Target, a GatB/YqeY domain-containing protein from a Nitrospinota bacterium: MSLKARIEEDFKAAFKSQDKFAMGVLRMIKAEMKNREIEKGAGYVLGDAEVVAALSASIKKRRDSVELYTKGGRQELADAESREIELLARYLPAMMAEDELRARITSIVAGMGSPGAKQMGQVMKAVLADVGGKADGALVSRLVKEALSGGGPA

Starting binder, a 74-residue minibinder: SELERVRARIRELIRAVRPLVRKLPDPADRQFFGSINEFGEVLAREAQGDIDAYRDLVDLLEFLRREVRARIAQ

The site lay mainly on the target's helices and loops between Lys118 and Lys145. The binder's second helix set Phe32 against target Leu128 and the Val131–Gly137 stretch, Ile36 against Met124 and Leu128, and Phe39 against Ser141 and Lys145. Its third helix laid Leu60 and Phe63 along the target surface from Gly121 to Leu128. Binder Glu46 and Asp50 formed salt bridges with target Lys145 and Lys118, respectively.

All structures and binding effects were computed from modelled interfaces, and none was measured. Each design was made from, and compared with, the best one so far, called the template.

## Design 1: p.Ser35Ala and p.Phe63Asn

This pair of swaps was predicted to be deleterious. In the template, binder Ser35 had rested on target Gly137 and Ala138, and Phe63 on Lys125 and Leu128. The variant could not be placed confidently. Trading an aromatic ring for a small amide may have cost hydrophobic packing, but the two effects could not be separated.

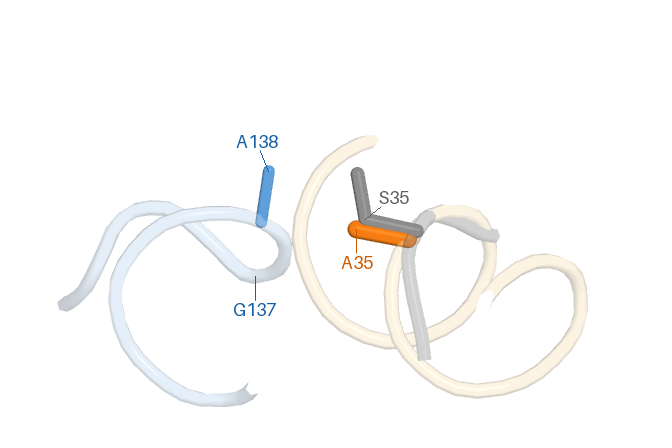
p.Ser35Ala overlaid on the template pose near Gly137 and Ala138, with the old side chain gray, the new one orange and target residues blue. In every panel, a dashed line is a polar contact in that particular model; the text goes by what most predictions agree on, which may be fewer bonds.

## Design 2: p.Ala28Val and p.Leu60Ile

Together, these swaps were predicted to be strongly deleterious, and no reliable pose emerged. Binder Ala28 had only grazed target Gly133, whereas Leu60 had packed against Gly121, Met124 and Lys125. Both new residues branch close to the backbone, which suits helices less well and could have altered the fit at either position.

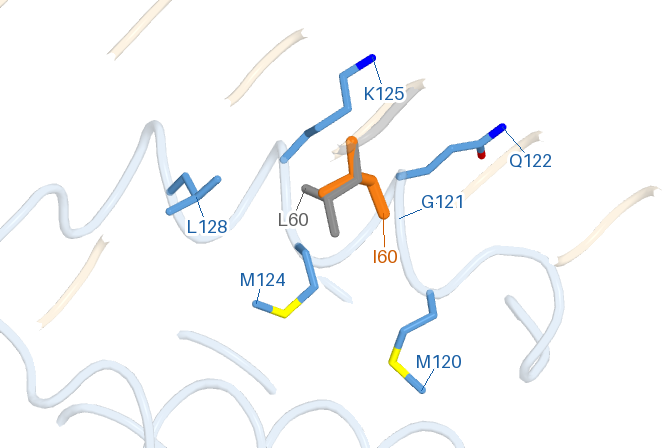
p.Leu60Ile laid onto the template pose beside target Gly121, Met124 and Lys125.

## Design 3: p.Leu60Ile and p.Phe63Gly

The combination was predicted to be highly deleterious. Binder Leu60 and Phe63 had jointly covered target Gly121, Met124, Lys125 and Leu128, and the variant's placement was uncertain. Glycine removes the ring and tends to loosen a helix, although the reshaped side chain at position 60 may also have contributed.

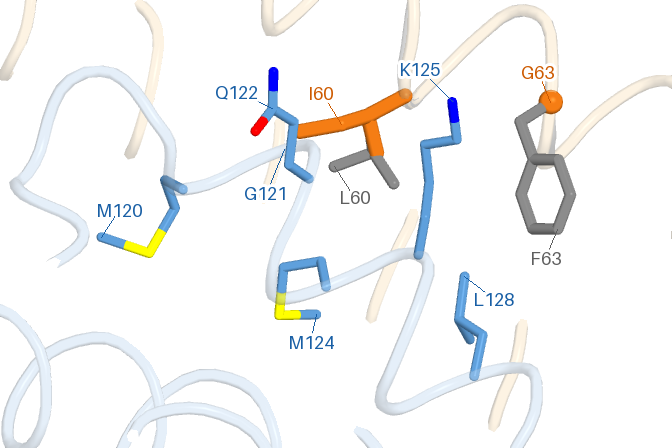
p.Leu60Ile and p.Phe63Gly on the template pose, with target Gly121, Met124, Lys125 and Leu128.

## Design 4: p.Asp56Asn and p.Phe63Arg

These swaps were predicted to be strongly deleterious and gave no dependable pose. Binder Asp56 had hydrogen-bonded to the backbone of target Met120 and Gly121, and asparagine removed its charge. Arginine replaced the ring of Phe63 with a positive side chain near target Lys125 and Leu128, a plausible mismatch that was not tested alone.

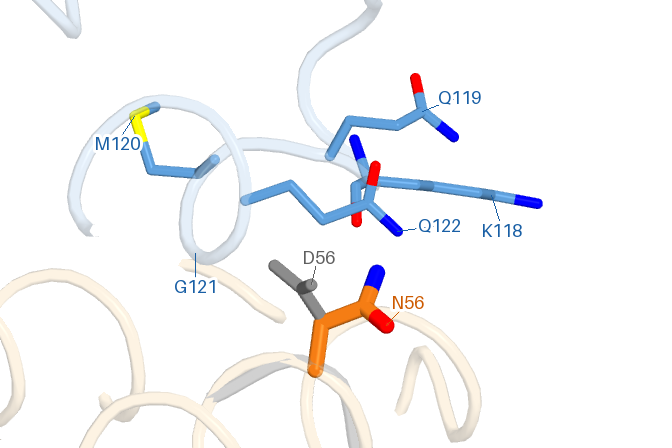
p.Asp56Asn superposed on the template pose alongside target Lys118 to Gln122.

## Design 5: p.Phe32Asn

This single swap was predicted to be deleterious. The ring of binder Phe32 had lain against target Leu128, Val131, Gly132, Gly133, Ala135 and Gly137, and with asparagine the binder had no well-defined placement. Glycine and alanine leave room for a broad, flat side chain to approach the backbone, and a short polar one probably could not cover that surface.

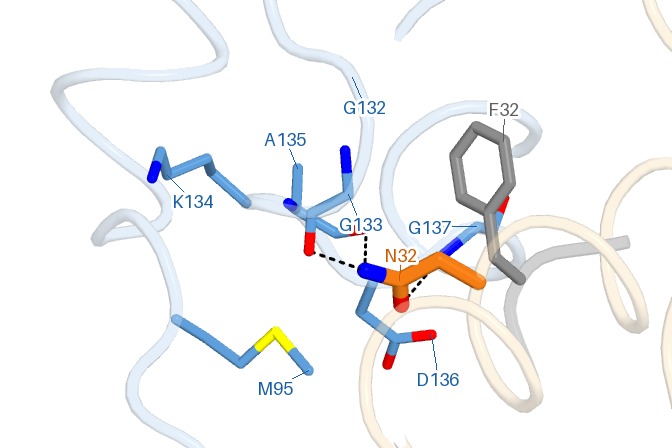
p.Phe32Asn with target Met95 and the stretch from Gly132 to Gly137.

## Design 6: p.Phe32Trp and p.Asp56Asn

The two swaps were predicted to be severely deleterious, leaving the pose unresolved. Tryptophan kept binder position 32 aromatic but may have been too large for the space between target Leu128 and Gly137. The swap at binder Asp56 also altered a hydrogen-bonding partner of the target's Met120–Gly121 backbone, so crowding remained only one possible cause.

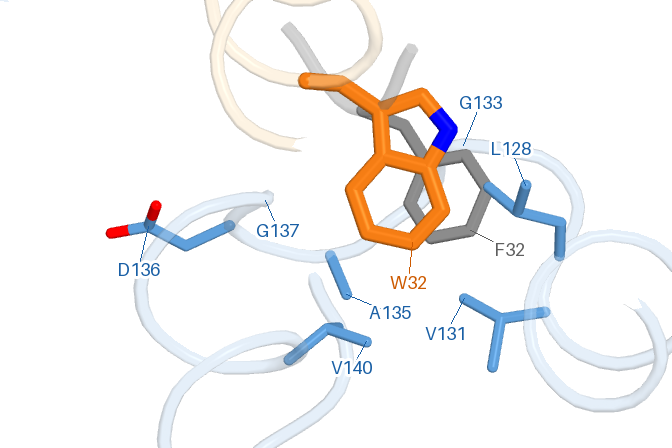
p.Phe32Trp among target Leu128, Val131, Gly133, Ala135, Gly137 and Val140.

## Design 7: p.Arg30Glu

This charge reversal was predicted to be neutral, and the template was kept. Binder Arg30 had made no consistent contact with the target, and glutamate merely brushed target Lys60. The opposite charges apparently met too loosely to matter.

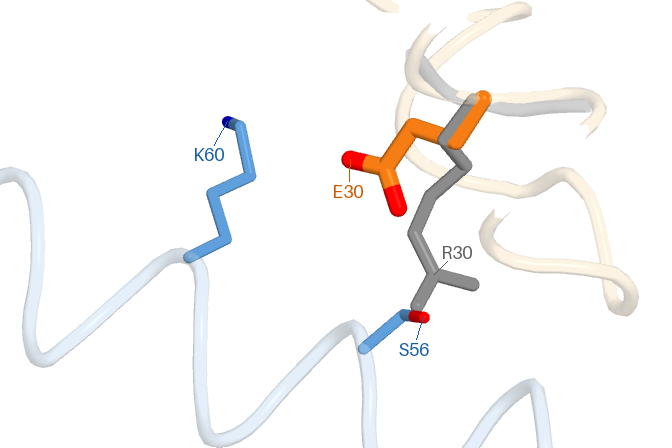
p.Arg30Glu near target Ser56 and Lys60, with the old binder laid onto the new pose.

## Design 8: p.Phe32Ala

Shortening this side chain was predicted to be strongly deleterious. No confident placement remained once the ring of binder Phe32 was removed from target Leu128 and the Val131–Gly137 stretch. Alanine is nonpolar and suits helices, so the loss suggested that the position needed bulk as well as hydrophobicity.

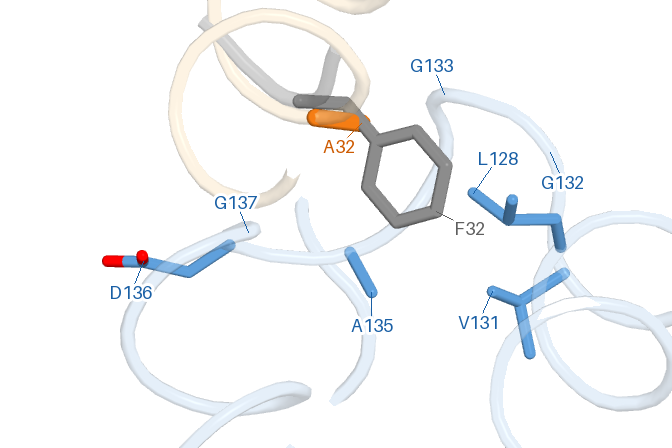
p.Phe32Ala on the template pose, facing target Leu128 and Val131 to Gly137.

## Design 9: p.Asp56Asn and p.Ile72Ala

This pair was predicted to be beneficial and became the template. Binder Asp56 had touched target Gln119 and Gly121 and hydrogen-bonded to the backbone of Met120 and Gly121. Asn56 bonded instead to the backbone of Lys118, in keeping with an amide's ability to donate as well as accept hydrogen bonds. Binder position 72 made no lasting target contact before or after, and binder Ile36 lost its packing on target Leu128.

Neither swap could be credited alone. The result did suggest that the losses in designs 4 and 6 owed more to the swaps at the phenylalanines than to Asn56.

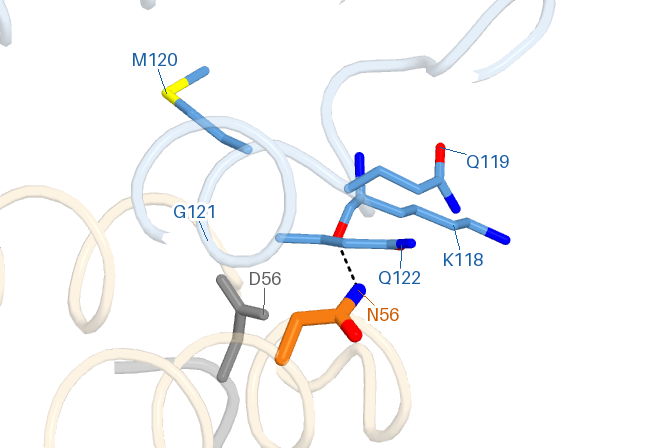
p.Asp56Asn beside target Lys118, Gln119, Met120 and Gly121.

## Design 10: p.Phe33Leu and p.Glu46Tyr

These swaps were predicted to be highly deleterious, and the complex could not be modelled with confidence. In the template, binder Phe33 had packed on target Leu128, and Glu46 had paired with target Lys145. Leucine offers less packing surface and tyrosine cannot form that salt bridge, so either could have been responsible.

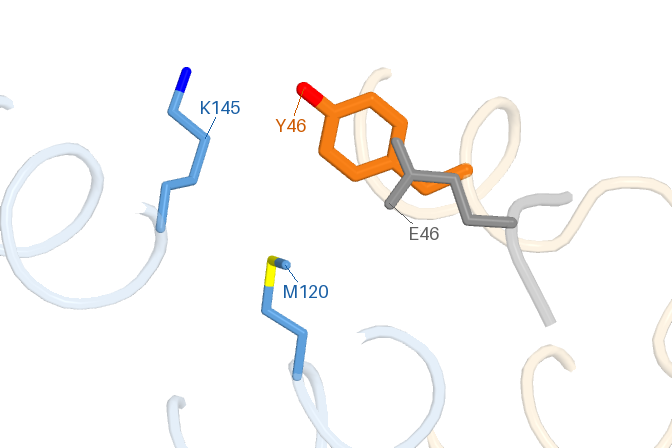
p.Glu46Tyr shown with target Met120 and Lys145.

## Design 11: p.Ser35Leu

On its own, this swap was predicted to be strongly deleterious. Binder Ser35 had sat against target Gly137 and Ala138, and the leucine variant found no reliable pose. The two helices probably approached too closely here to admit a larger side chain.

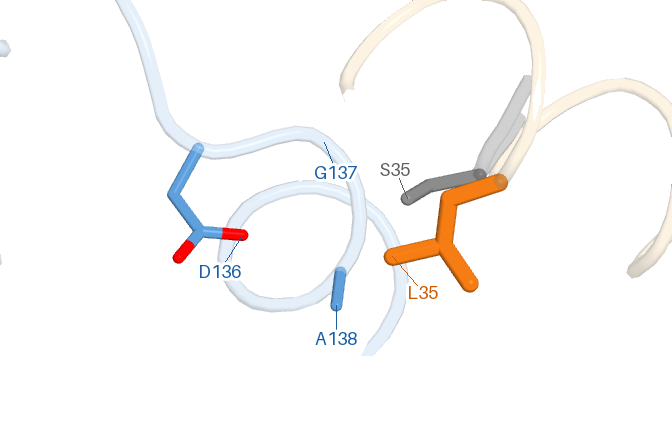
p.Ser35Leu overlaid on the template pose next to target Asp136, Gly137 and Ala138.

## Design 12: p.Glu67Arg

The swap was predicted to be beneficial, and this design became the template. Binder Glu67 had made no persistent target contact, whereas arginine hydrogen-bonded to the backbone of target Leu128. Its length and hydrogen-bond donors probably let it reach a carbonyl that glutamate could not engage.

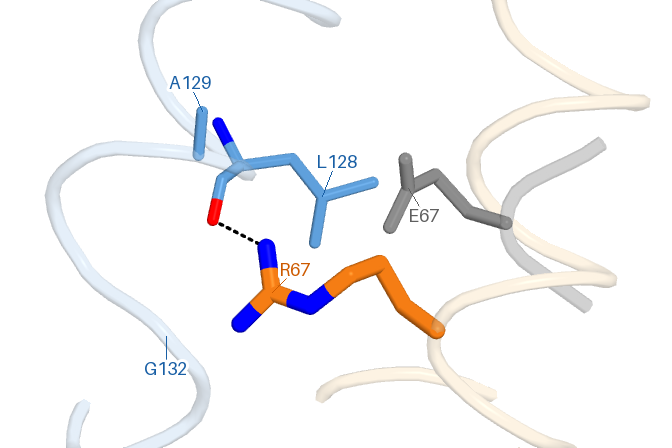
p.Glu67Arg near target Leu128, Ala129 and Gly132.

## Design 13: p.Phe32Asn

Repeated on the newer template, this swap was predicted to be strongly deleterious. Binder Phe32 had still been packed on target Leu128 and the Val131–Gly137 stretch, and asparagine again left the placement uncertain. The intervening gains apparently could not compensate for the missing ring.

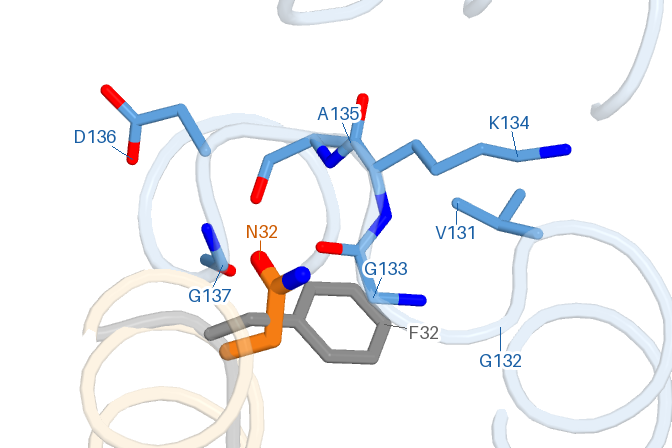
p.Phe32Asn laid onto the template pose along target Val131 to Gly137.

## Design 14: p.Leu43Ala and p.Arg67Gln

Together, these swaps were predicted to be beneficial, and both were carried forward. Binder Leu43 had packed on target Met120, which alanine only skimmed. Binder Gln67 lay against target Leu128 in place of arginine's backbone hydrogen bond. Binder Phe39 gained packing on target Met120 and Val144, while binder Gln31 and Ser35 stopped packing on target Asp136 and Ala138, respectively.

The smaller residue at position 43 may have let Phe39 settle onto more hydrophobic surface, but neither swap was isolated. The arginine hydrogen bond was evidently dispensable in this combination.

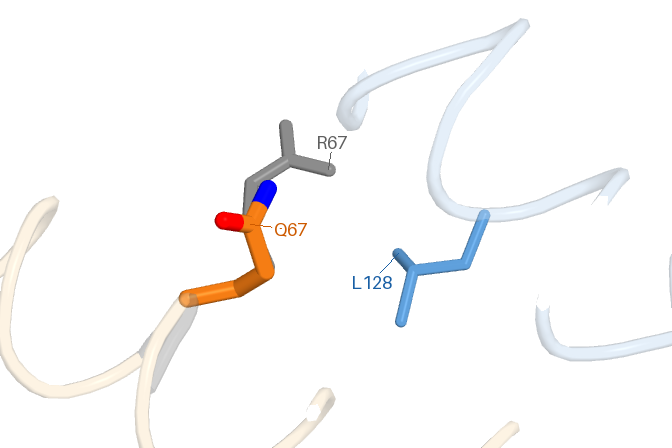
p.Arg67Gln beside target Leu128, with the old binder superposed on the new pose.

## Design 15: p.Phe33Val and p.Phe63Leu

This pair was predicted to be severely deleterious and yielded no trustworthy pose. Binder Phe33 and Phe63 had both packed on target Leu128, with Phe63 also covering Lys125 and Ala129. Both replacements were hydrophobic but smaller, suggesting that ring size or shape mattered at one or both positions.

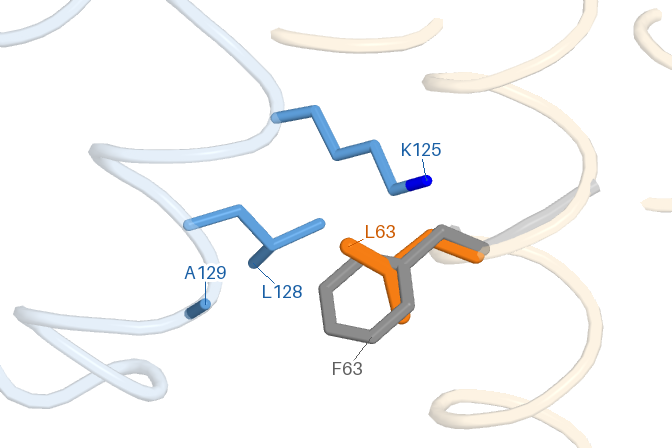
p.Phe63Leu on the template pose against target Lys125, Leu128 and Ala129.

## Design 16: p.Phe32Leu

Even this conservative swap was predicted to be strongly deleterious. Binder Leu32 retained the contacts with target Leu128 and Gly133 but lost those with Val131, Gly132, Ala135 and Gly137. Binder Gln31 regained packing on target Asp136, while binder Phe39 lost target Val144 and binder Leu64 lost target Leu128. A branched aliphatic group apparently could not cover the surface as the flat ring had, and packing suffered elsewhere too.

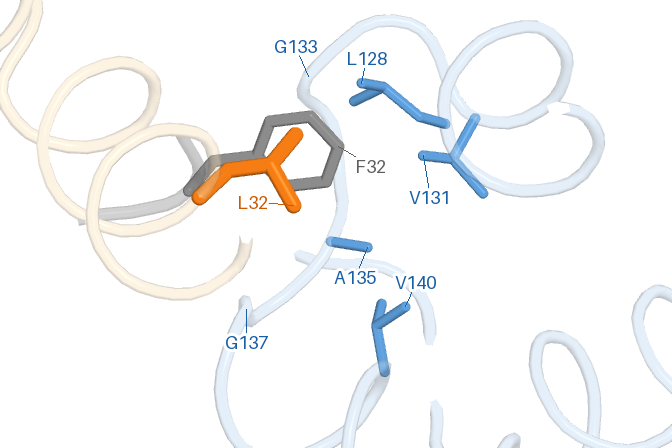
p.Phe32Leu among target Leu128, Val131, Gly133, Ala135 and Gly137, with the old binder laid onto the new pose.

## Design 17: p.Phe39Leu and p.Asp52Ala

The combination was predicted to be highly deleterious, with no clear pose. Binder Phe39 had spanned target Met120, Met124, Ser141, Val144 and Lys145, whereas Asp52 had only a glancing contact with target Lys118. Reduced packing at position 39 seemed the likelier cause, though losing a negative charge near the lysine could not be excluded.

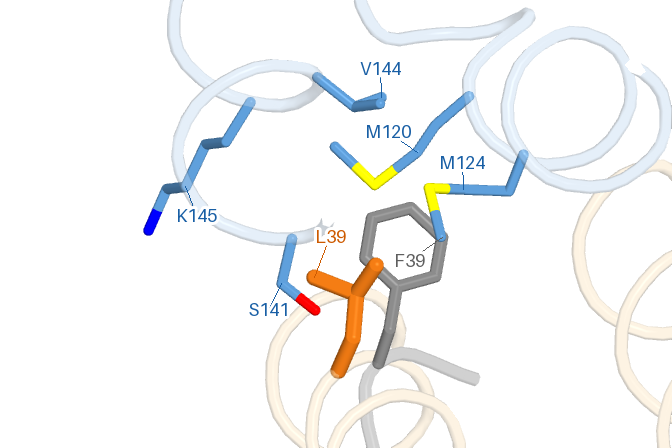
p.Phe39Leu with target Met120, Met124, Ser141, Val144 and Lys145.

## Design 18: p.Asp50Tyr

This swap was predicted to be strongly deleterious. Binder Asp50, in the loop between the second and third helices, had packed against target Lys118 and formed a salt bridge with it. The tyrosine variant could not be positioned reliably, probably because the charge pair was lost or the bulky ring disturbed the loop.

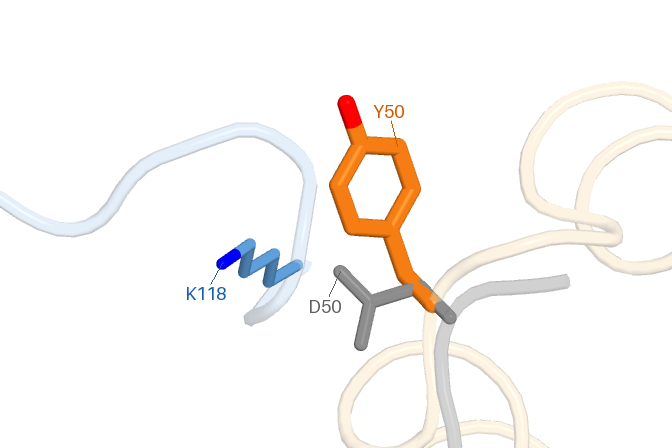
p.Asp50Tyr overlaid on the template pose beside target Lys118.

## Final design and site preferences

Design 14 was the best overall, with the sequence: SELERVRARIRELIRAVRPLVRKLPDPADRQFFGSINEFGEVAAREAQGDIDAYRNLVDLLEFLRRQVRARAAQ

It differed from the start by p.Leu43Ala, p.Asp56Asn, p.Glu67Gln and p.Ile72Ala. Its predicted binding was far better, and its interface was modelled confidently. At the edges, binder Pro25 and Pro27 lay on the target's Ala49–Ala53 segment, and binder Arg71 hydrogen-bonded to the backbone of target Gly132.

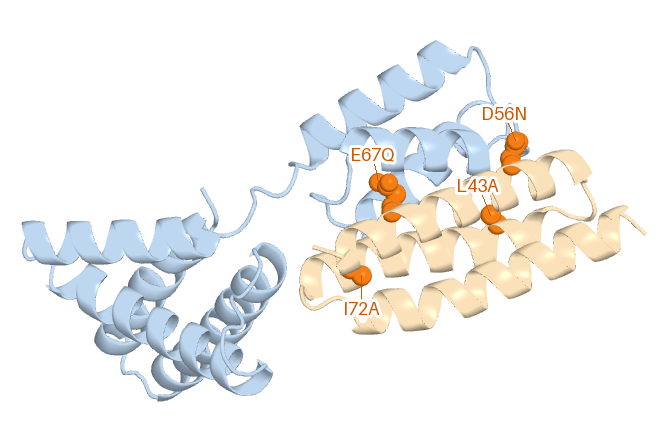
The final complex, with the target pale blue, the binder pale orange and side chains that differ from the start as orange spheres.

The predictions favored a hydrophobic, largely aromatic binder face over target Met120, Met124 and Leu128. The clearest preference was for phenylalanine at binder position 32, against the target's glycine-rich loop and Leu128, where asparagine, alanine and leucine each failed alone and tryptophan failed in a pair. Binder Phe33, Phe39, Leu60 and Phe63 also carried the interface, and every design that changed them fared worse, though always with a second swap. Binder Ile36 and Leu64 added packing on target Leu128.

Around this core, the predictions favored a small serine at binder position 35 against target Gly137, and aspartate at position 50 opposite target Lys118. At binder position 67, long side chains that reached target Leu128 were suitable, whether arginine or, alongside Ala43, glutamine. Asn56 together with Ala72 was also favored. The changes to avoid, on these predictions, were shrinking the aromatic residues or making them polar, adding bulk at position 35, and trading the Asp50 salt bridge for a ring.